# An antibody Fv against a Fusarium Nudix hydrolase

A glutamate on one of the target's strands lies between two antibody tyrosines, hydrogen bonding to one and resting against the other. The target is a Nudix hydrolase domain-containing protein from the Fusarium incarnatum-equiseti species complex. Every structure here is modelled, and every binding outcome is a prediction drawn from those models rather than a measurement.

Target: MILSTTLFTTVSTLMILQVLSGLRKRRVLKRYRSSHSSSAMNFLQMSNTVALDYARNILFKKVDKITVGAAILHKSKRSILMLKRAAHETYYPNVFELPGGKIDGAEKIHDAIVREVKEETGLTVTKVIASSEPFTYFTEKTVDEKIILRTTLQLSYVVEVKEDGDGFVVDLEEHSEGRWVEADEADGVVMAGEMKNLVLQALQME

Starting Fv: VH: QVQLQESGPGLVKPSETLSLTCTVSGYSITSGVLWNWIRQPFGKGLEWMGYITHLGRTYFNPSLKNRVTISRDTSKNQFSLKLSSVTAADTAVYYCARFDSLSQGQYWGQGTTVTVSS VL: DIQMTQSPSSLSASVGDRVTITCRASQDIDGSLNWYQQKPGKAPKLLIYYADDLQSGVPSRFSGSGSGTDYTFTISSLQPEDIATYFCQQFYVIPLTFGGGTKLEIK

Predicted starting complex, target first:
Amino acid sequence: MILSTTLFTTVSTLMILQVLSGLRKRRVLKRYRSSHSSSAMNFLQMSNTVALDYARNILFKKVDKITVGAAILHKSKRSILMLKRAAHETYYPNVFELPGGKIDGAEKIHDAIVREVKEETGLTVTKVIASSEPFTYFTEKTVDEKIILRTTLQLSYVVEVKEDGDGFVVDLEEHSEGRWVEADEADGVVMAGEMKNLVLQALQME
Amino acid sequence: QVQLQESGPGLVKPSETLSLTCTVSGYSITSGVLWNWIRQPFGKGLEWMGYITHLGRTYFNPSLKNRVTISRDTSKNQFSLKLSSVTAADTAVYYCARFDSLSQGQYWGQGTTVTVSS
Amino acid sequence: DIQMTQSPSSLSASVGDRVTITCRASQDIDGSLNWYQQKPGKAPKLLIYYADDLQSGVPSRFSGSGSGTDYTFTISSLQPEDIATYFCQQFYVIPLTFGGGTKLEIK
């Protein structure tokens, strides 16, 4: 929609200048967020640093880290590809999640999605179709014998892949297995409640 | 409407184990982010005792010297506190609470008073 | 452990006054600080999340500010129903820790 572009650009410039001056400017940003809601699709062309700043100022969230996830829908079955975290993982071992991970270097979030899907499943992303509802979760990181409570924002996207059929290749460094999960199987798969909601919503898109 | 309710004995003898249960309604304990136990001696400040995450990982306050266990029963939508080897210093109001990582607020139980006395 | 030093420990003010309560962390907590109100016999109520995020349904006379180690809670115009004890709490490092509280009374 082109009509909002000029207003959004002008407001964005004012918001950047006002963020530099402190908490009162954060209240202005919160009002603009409620009036000009944005989808997680806006993140795709952002680098990690830009995305973190955007999340904190637009979504009003404490965010220490962004991770991406790809909802890969099977082309002929009503199922979504999920990967089981390895038993040796520090956080949430043996829990199923979407293919994905953190953003490396200066890459954009879109490029991180493409890279992570290829690395973890061997599949080639051709298009990002839609975004899912973002959610946050806590992790604990030990630094100098302190346990820091960190908040991670999960950005998830429904994607198309080049490959047809059931084939994929699990990278065993981080995951112990992969599975095409159908809606009626989701209750039997160990995953976070927010992830289950995401999976069920993605499956309804077909 | 999310509601948390503490339950358990209000009187515990010294050296015994204090055991409390938080029953959660209106929300699954497999959703949300941190399921906490917090206590407050009468007229004093709040002390965080520990939490269990929505996926079962636990952390405890080291000030409680390994006396604390937190567990959950997902089939009953409950999470529980055990505090071993209690003394009069453990007399307090005990709260269960859900802490979210979003700015959507928190949910606290009403609190339950536990007195440690002979 | 991060110690939260809250001051003053008690405060008397008149209706309509501006009230300021401070909280100092023993180390940088990156804004990971909450403010609570507690009335007698009740559980604490979260007023402000992450230093300055006013919770839904909380009157706009309440505000928070600060960064690093120094944080401030303000009531712009004190009302009779604001009689309570106020606590800060950090959530940057485990264990989670609370300030000692500020008992607020009306003159």
């Amino acid at each position: 929609m082109i009509l909002s572009t000029t207003l959004f650009t002008t407001v964005s410039t004012l918001m950047i200048l006002q963020v530099l001056s402190g908490l009162r400017k954060r209240r202005v940003l919160k009002r603009y967020r409620s009036s000009h809601s944005s989808s997680a699709m806006n993140f795709l062309q952002m680098s990690n640093t830009v995305a973190l700043d955007y999340a904190r100022n637009i979504l009003f969230k404490k965010v220490d880290k962004i991770t991406v996830g790809a909802a890969i829908l099977h082309k002929s079955k009503r199922s979504i590809l999920m990967l089981k975290r390895a038993a040796h993982e520090t956080y949430y071992p043996n829990v199923f999640e979407l293919p994905g991970g953190k953003i490396d270097g200066a890459e954009k979030i879109h490029d991180a999605i493409v890279r992570e899907v290829k690395e973890e499943t061997g599949l080639t992303v051709t298009k990002v179709i839609a975004s899912s509802e973002p959610f946050t979760y806590f992790t604990e990181k030990t630094v100098d014998e302190k346990i820091i409570l960190r908040t991670t924002l999960q950005l998830s996207y429904v994607v198309e892949v080049k490959e047809d059929g059931d084939g994929f290749v699990v990278d065993l460094e981080e995951h112990s297995e992969g599975r095409w999960v159908e809606a009626d199987e989701a209750d039997g798969v160990v995953m976070a409640g927010e992830m289950k909601n995401l999976v069920l919503q993605a499956l309804q898109m077909e | 409407q999310v509601q948390l309710q503490e339950s358990g004995p209000g009187l515990v003898k010294p050296s015994e184990t204090l055991s409390l249960t938080c029953t959660v309604s209106g929300y699954s304990i497999t959703s949300g982010v941190l399921w906490n136990w917090i206590r407050q001696p009468f007229g004093k400040g709040l002390e965080w005792m520990g939490y269990i995450t929505h996926l079962g990982r636990t952390y405890f306050n080291p000030s409680l010297k390994n006396r604390v266990t937190i567990s959950r029963d997902t089939s009953k939508n409950q999470f529980s506190l055990k505090l071993s080897s209690v003394t009069a210093a453990d007399t307090a109001v005990y709260y269960c609470a859900r802490f979210d990582s979003l700015s959507q607020g928190q949910y606290w139980g009403q609190g339950t008073t536990v007195t440690v006395s002979s | 452990d991060i110690q939260m030093t809250q001051s003053p420990s008690s405060l008397s003010a008149s209706v309509g006054d501006r009230v300021t309560i401070t909280c100092r962390a023993s180390q940088d907590i990156d804004g990971s600080l909450n403010w609570y109100q507690q009335k007698p016999g009740k559980a604490p109520k979260l007023l402000i999340y992450y230093a300055d995020d006013l919770q839904s349904g909380v009157p706009s006379r309440f505000s928070g500010s600060g960064s690093g180690t120094d944080y401030t809670f303000t009531i712009s115009s004190l009302q009779p129903e604001d009689i309570a004890t106020y606590f800060c709490q950090q959530f940057y490092v485990i264990p989670l820790t609370f300030g000692g509280g500020t008992k607020l009374e009306i003159k």

Numbering runs sequentially along each chain. Each variant is compared with the baseline, the best design so far.

## The strand around target Glu140 and Ile147

The first variant combines heavy-chain Arg57→Lys and Tyr59→Leu with light-chain Ser32→Met and Phe91→Arg. On the target, Arg57 touches Tyr91 and hydrogen bonds to the Thr90 backbone, Tyr59 covers Glu140 and Ile147, and Ser32 and Phe91 lie near Lys62. The set is predicted to leave binding essentially as it is. Lys57 trades its loop contacts for a salt bridge to Glu140, Leu59 keeps the tyrosine's partners, Met32 meets Lys62, and Arg91 turns to target Leu149. Gains and losses may cancel.

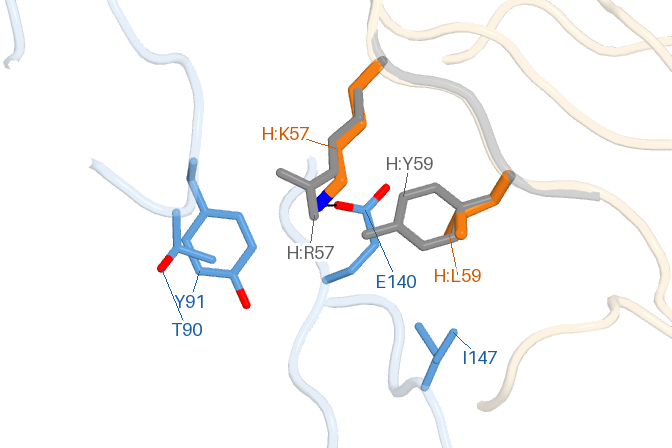
Heavy-chain Arg57→Lys and Tyr59→Leu near target Thr90, Tyr91, Glu140 and Ile147, with old side chains gray, new ones orange and target residues blue. In every panel, a dashed line is a polar contact in that particular model; a bond that most other predictions lack is treated as absent in the text.

Light-chain Gln27→Trp replaces a hydrogen-bond partner of target Lys146. It yields a binder expected to grip about as firmly as the baseline. The indole lies against the lysine, apparently an even exchange for the bond.

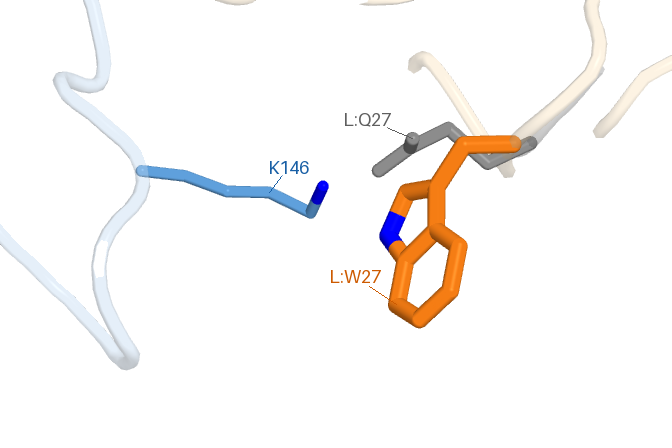
Light-chain Gln27→Trp beside target Lys146.

Light-chain Ile94→Leu alters a residue that holds target Ile147 through both side-chain packing and a backbone hydrogen bond. Computed binding is about the same. Leucine, an equally nonpolar isomer, preserves both interactions.

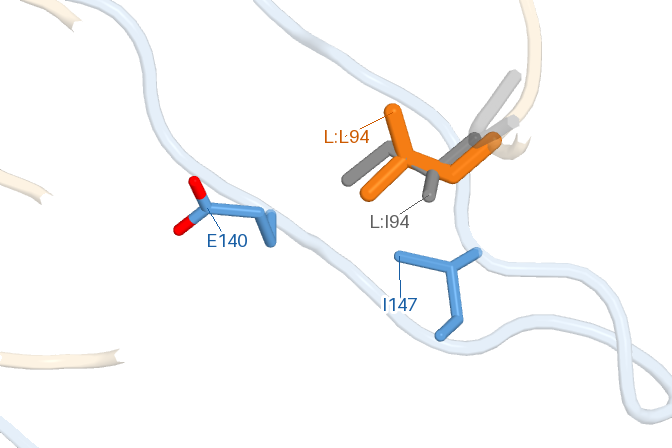
Light-chain Ile94→Leu with target Glu140 and Ile147.

## The helix at target Gly193 and the neighbouring strands

Heavy-chain Thr30→His changes a residue whose backbone bonds to that of target Gly193. With this edit, the modelled grip hardly changes. The pose shifts, and His30 only grazes target Glu194. Heavy-chain Ser31 gains hydrogen bonds to that glutamate, perhaps offsetting the lost bonds to Gly193 and target Thr90.

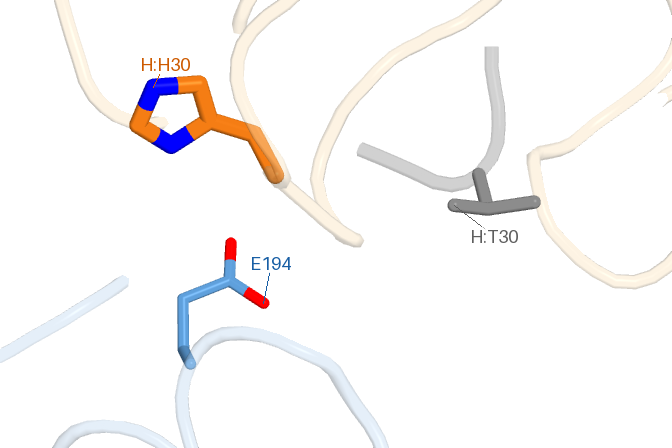
Heavy-chain Thr30→His near target Glu194, with the old binder laid onto the new pose.

Heavy-chain Tyr59→Asn removes the ring covering target Glu140 and Ile147. The edit appears inconsequential for predicted binding. Asparagine hydrogen bonds to Glu140 and heavy-chain Arg57 moves against it, suggesting that polar contact can stand in for the ring.

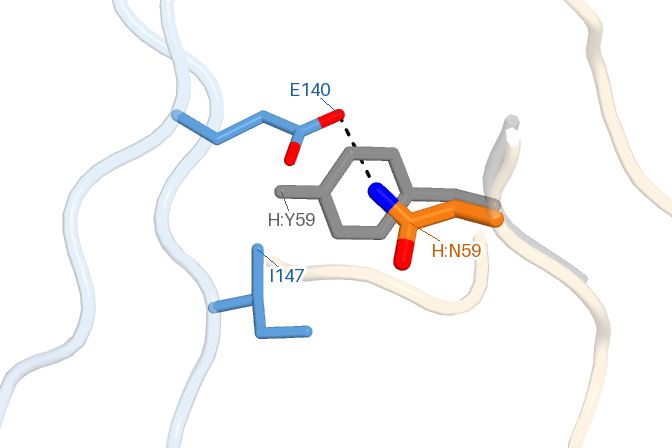
Heavy-chain Tyr59→Asn with target Glu140 and Ile147.

Heavy-chain Gly32→Phe adds a side chain where the binder scarcely reaches target Glu194. Engineered into the baseline, it tightens predicted binding and is carried forward. The pose shifts, the ring settles among target Phe135, Tyr137, Ala192, Glu194 and Met195, and its backbone bonds to Glu194. Filling this largely hydrophobic pocket probably outweighs the contacts lost, including the Gly193 bond.

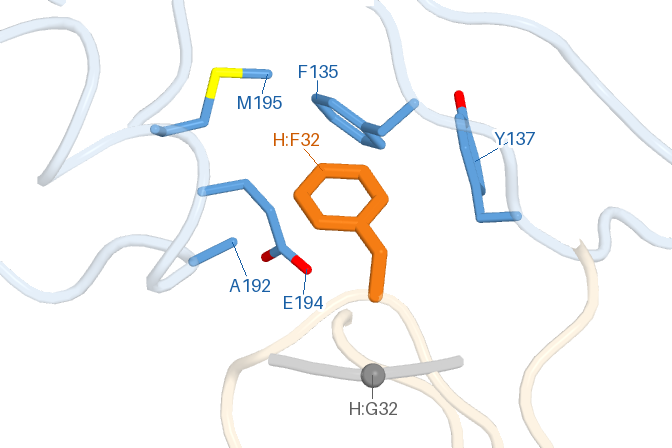
Heavy-chain Gly32→Phe among target Phe135, Tyr137, Ala192, Glu194 and Met195, with the old binder laid onto the new pose.

Heavy-chain Tyr59→Arg puts a positive charge in place of the ring over target Glu140 and Ile147. It is predicted to leave binding much as it is. Arg59 keeps both partners, and it and heavy-chain Arg57 form salt bridges to Glu140. The cost of desolvating these charges, along with small losses elsewhere, may absorb the gain.

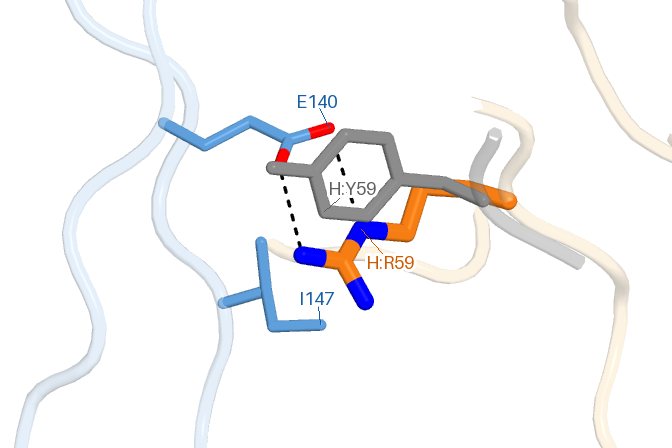
Heavy-chain Tyr59→Arg with target Glu140 and Ile147.

## The central strand and its flanking contacts

Heavy-chain Phe32→Ile and Leu102→Phe come with light-chain Tyr50→Phe and Phe91→Leu. Phe32 occupies the pocket, Leu102 touches target Lys61 and Thr136, Tyr50 meets Lys61 and bonds to target Thr151, and Phe91 rests on target Phe138. The resulting binder is expected to grip about as firmly as the baseline. Ile32 retains most pocket contacts and Phe102 reaches target Phe60 and Phe135, while Phe50 loses the hydrogen bond and Leu91 leaves Phe138. These changes may balance.

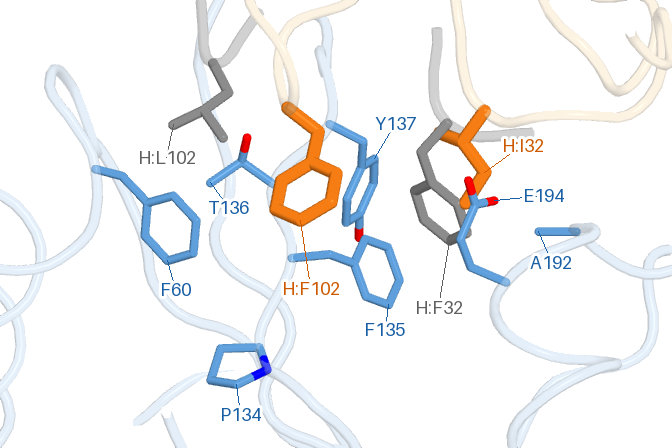
Heavy-chain Phe32→Ile and Leu102→Phe near target Phe60, Phe135, Thr136, Tyr137, Ala192 and Glu194.

Heavy-chain Phe32→Tyr and Ser101→Arg join light-chain Tyr49→Asn and Asp53→His. Besides the pocket residue, these replace a serine that hydrogen bonds to target Thr136 and Tyr137, a framework tyrosine without steady contact, and an aspartate brushing target Phe60. Computed binding is far weaker. Tyr32 stays in the pocket and neither light-chain replacement holds the target. Arg101 abandons the strand for a backbone bond to target Lys61, a plausible cause that this combination cannot isolate.

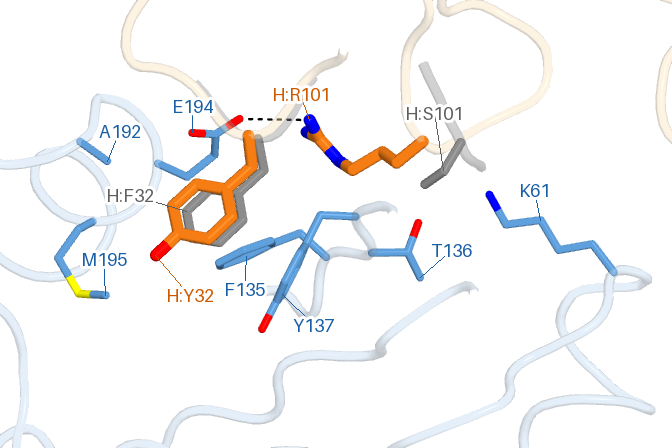
Heavy-chain Phe32→Tyr and Ser101→Arg near target Lys61, Phe135, Thr136, Tyr137 and Glu194.

Light-chain Ile94→Glu introduces a charge at the residue packed and backbone-bonded to target Ile147. With it, the binder is predicted to grip far worse, and the model finds no reliable pose. A carboxylate probably suits neither the nonpolar Ile147 nor the nearby acidic Glu140 of the target.

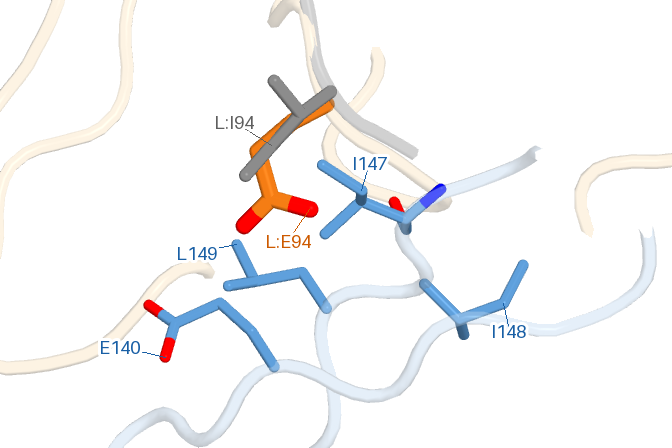
Light-chain Ile94→Glu near target Glu140, Ile147, Ile148 and Leu149, with the variant laid onto the earlier design's pose.

## The loops around target Tyr92 and Lys62

Heavy-chain Thr30→Phe replaces a threonine that now bonds to the backbone of target Met191. The edit appears beneficial to predicted binding and joins the baseline. The ring nestles against target Tyr92, Val95, Val190, Met191 and Ala192, and the backbone bond to Gly193 returns. Burial of this second hydrophobic patch is the likely reason. Histidine made no such contacts, though it is more polar and was tried before Phe32 was present.

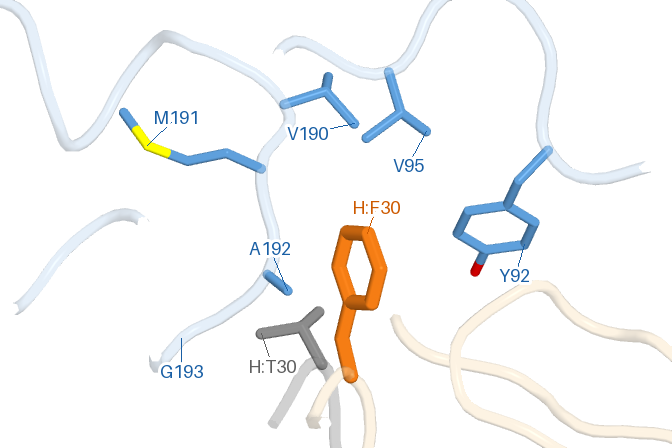
Heavy-chain Thr30→Phe among target Tyr92, Val95, Val190, Met191, Ala192 and Gly193.

Heavy-chain Leu102→Phe accompanies light-chain Asp52→Ser, Phe91→Trp and Ile94→Thr. On the target, the old residues respectively touch Lys61 and Thr136, pair with Arg26, rest on Phe138 and hold Ile147. Built into the baseline, the edits loosen predicted binding. Trp91 adds Lys62 and Thr94 adds a hydrogen bond to Ile147, but Phe102 leaves Thr136 and Ser52 keeps only a backbone bond to Arg26. The lost salt bridge and more polar position 94 may both contribute.

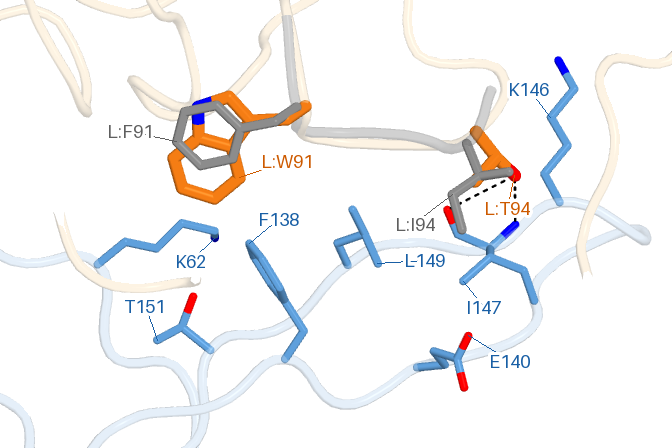
Light-chain Phe91→Trp and Ile94→Thr near target Lys62, Phe138, Glu140 and Ile147.

Heavy-chain Tyr27→Ile and Tyr51→Arg are paired with light-chain Tyr50→Trp and Asp52→Ser. The heavy-chain tyrosines hydrogen bond to target Glu194 and Glu140 respectively, while Tyr50 lies on target Lys62 and Asp52 pairs with target Arg26. The set is predicted to weaken binding greatly. No dependable pose emerges, so contacts cannot explain the result, although several polar partners change at once.

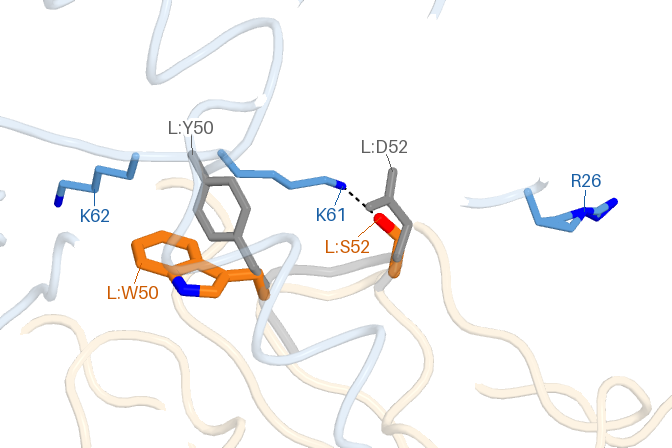
Light-chain Tyr50→Trp and Asp52→Ser with target Arg26, Lys61 and Lys62.

Heavy-chain Phe32→Leu, Leu55→Arg and Tyr59→Asn come with light-chain Leu96→Trp. Phe32 fills its pocket, Leu55 touches target Tyr92, Tyr59 spans target Glu140 and Ile147, and Leu96 grazes target Leu149. This yields a binder expected to grip far less firmly. Leu32 keeps most pocket contacts, Asn59 bonds to Glu140, and Trp96 presses on Leu149. Arg55 lands close to target Arg85, making repulsion a reasonable but unproven explanation.

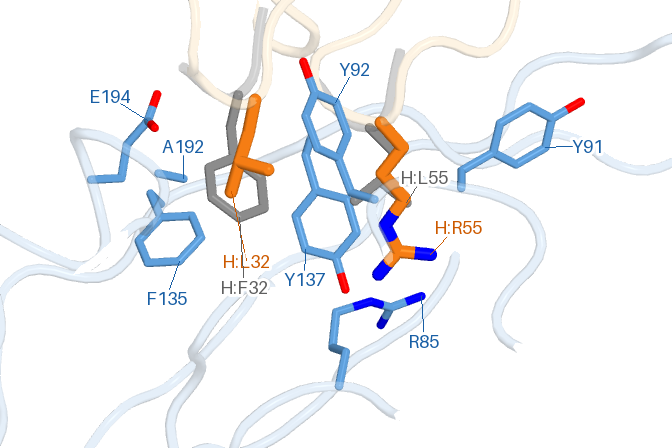
Heavy-chain Phe32→Leu and Leu55→Arg near target Arg85, Tyr91, Tyr92, Phe135 and Tyr137.

## The surface around target Thr136 and Tyr137

Heavy-chain Gly56→Asp, Tyr59→Asn and Ser101→Val join light-chain Ile94→Val. Gly56 skims target Tyr91 and Tyr92, Tyr59 and Ile94 keep their hold around target Glu140 and Ile147, and Ser101 bonds to target Thr136 and Tyr137. Computed binding is much weaker. Asp56 finds no steady partner, Asn59 bonds to Glu140, and Val94 still holds Ile147. Val101 lies against the strand without the serine's hydrogen bonds. Both variants lacking this serine fare poorly, which implicates the hydroxyl, though each carries other edits.

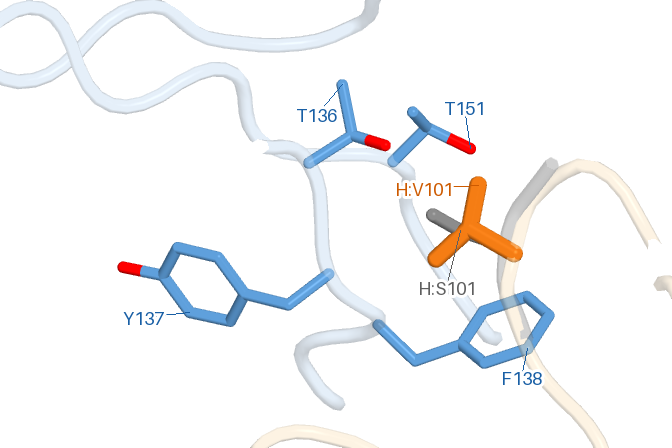
Heavy-chain Ser101→Val with target Thr136, Tyr137, Phe138 and Thr151.

Heavy-chain Phe32→Met, His54→Tyr, Tyr59→Arg and Leu102→Asp are made together. On the target, Phe32 occupies the pocket, His54 touches Tyr137, Tyr59 covers Glu140 and Ile147, and Leu102 meets Lys61 and Thr136. With these edits, the binder is predicted to grip better, and all are kept. Met32 retains the pocket contacts except Met195, Tyr54 rests on Ala192, and Asp102 just brushes Thr136. Heavy-chain Arg59 and Arg57 both pair with Glu140, while heavy-chain Leu34 and Leu55 gain target Leu149 and Val95 respectively. Tyr59→Arg alone was neutral on an earlier baseline, and the credit belongs to the combination.

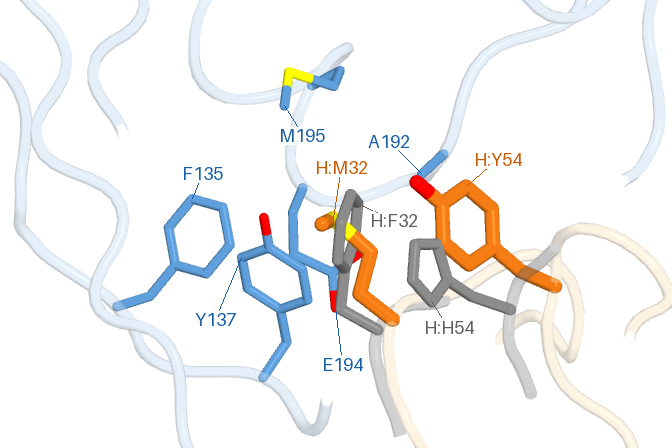
Heavy-chain Phe32→Met and His54→Tyr near target Phe135, Tyr137, Ala192, Glu194 and Met195.

## The assembled interface

The best design carries heavy-chain Phe30, Met32, Tyr54, Arg59 and Asp102 with an unchanged light chain. Its modelled interface is confident, and its predicted binding is far better than that of the starting Fv.

Final Fv: VH: QVQLQESGPGLVKPSETLSLTCTVSGYSIFSMVLWNWIRQPFGKGLEWMGYITYLGRTRFNPSLKNRVTISRDTSKNQFSLKLSSVTAADTAVYYCARFDSDSQGQYWGQGTTVTVSS VL: DIQMTQSPSSLSASVGDRVTITCRASQDIDGSLNWYQQKPGKAPKLLIYYADDLQSGVPSRFSGSGSGTDYTFTISSLQPEDIATYFCQQFYVIPLTFGGGTKLEIK

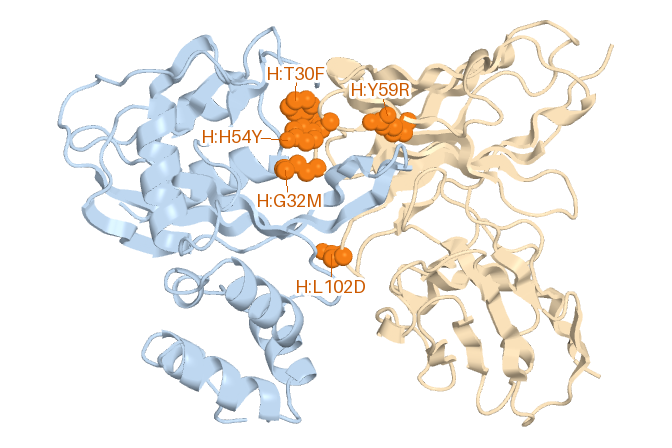
The final complex, with the target pale blue, the binder pale orange and side chains that differ from the start shown as orange spheres.

The predictions favor filling two hydrophobic sites from the first heavy-chain loop: phenylalanine at position 30 against target Val95 and Val190 to Ala192, and a sizeable nonpolar residue such as phenylalanine or methionine at position 32 against target Phe135 and Tyr137. They also favor keeping the small hydroxyl of heavy-chain Ser101 on target Thr136 and Tyr137, and isoleucine or leucine at light-chain 94 against target Ile147. Heavy-chain 59 accepts varied side chains beside target Glu140, and a salt bridge there brings no predicted gain alone.

The clearest thing to avoid is a negative charge at light-chain 94. Combined edits also caution against a positive charge at heavy-chain 55 near target Arg85, replacing Ser101, and removing several polar contacts at once.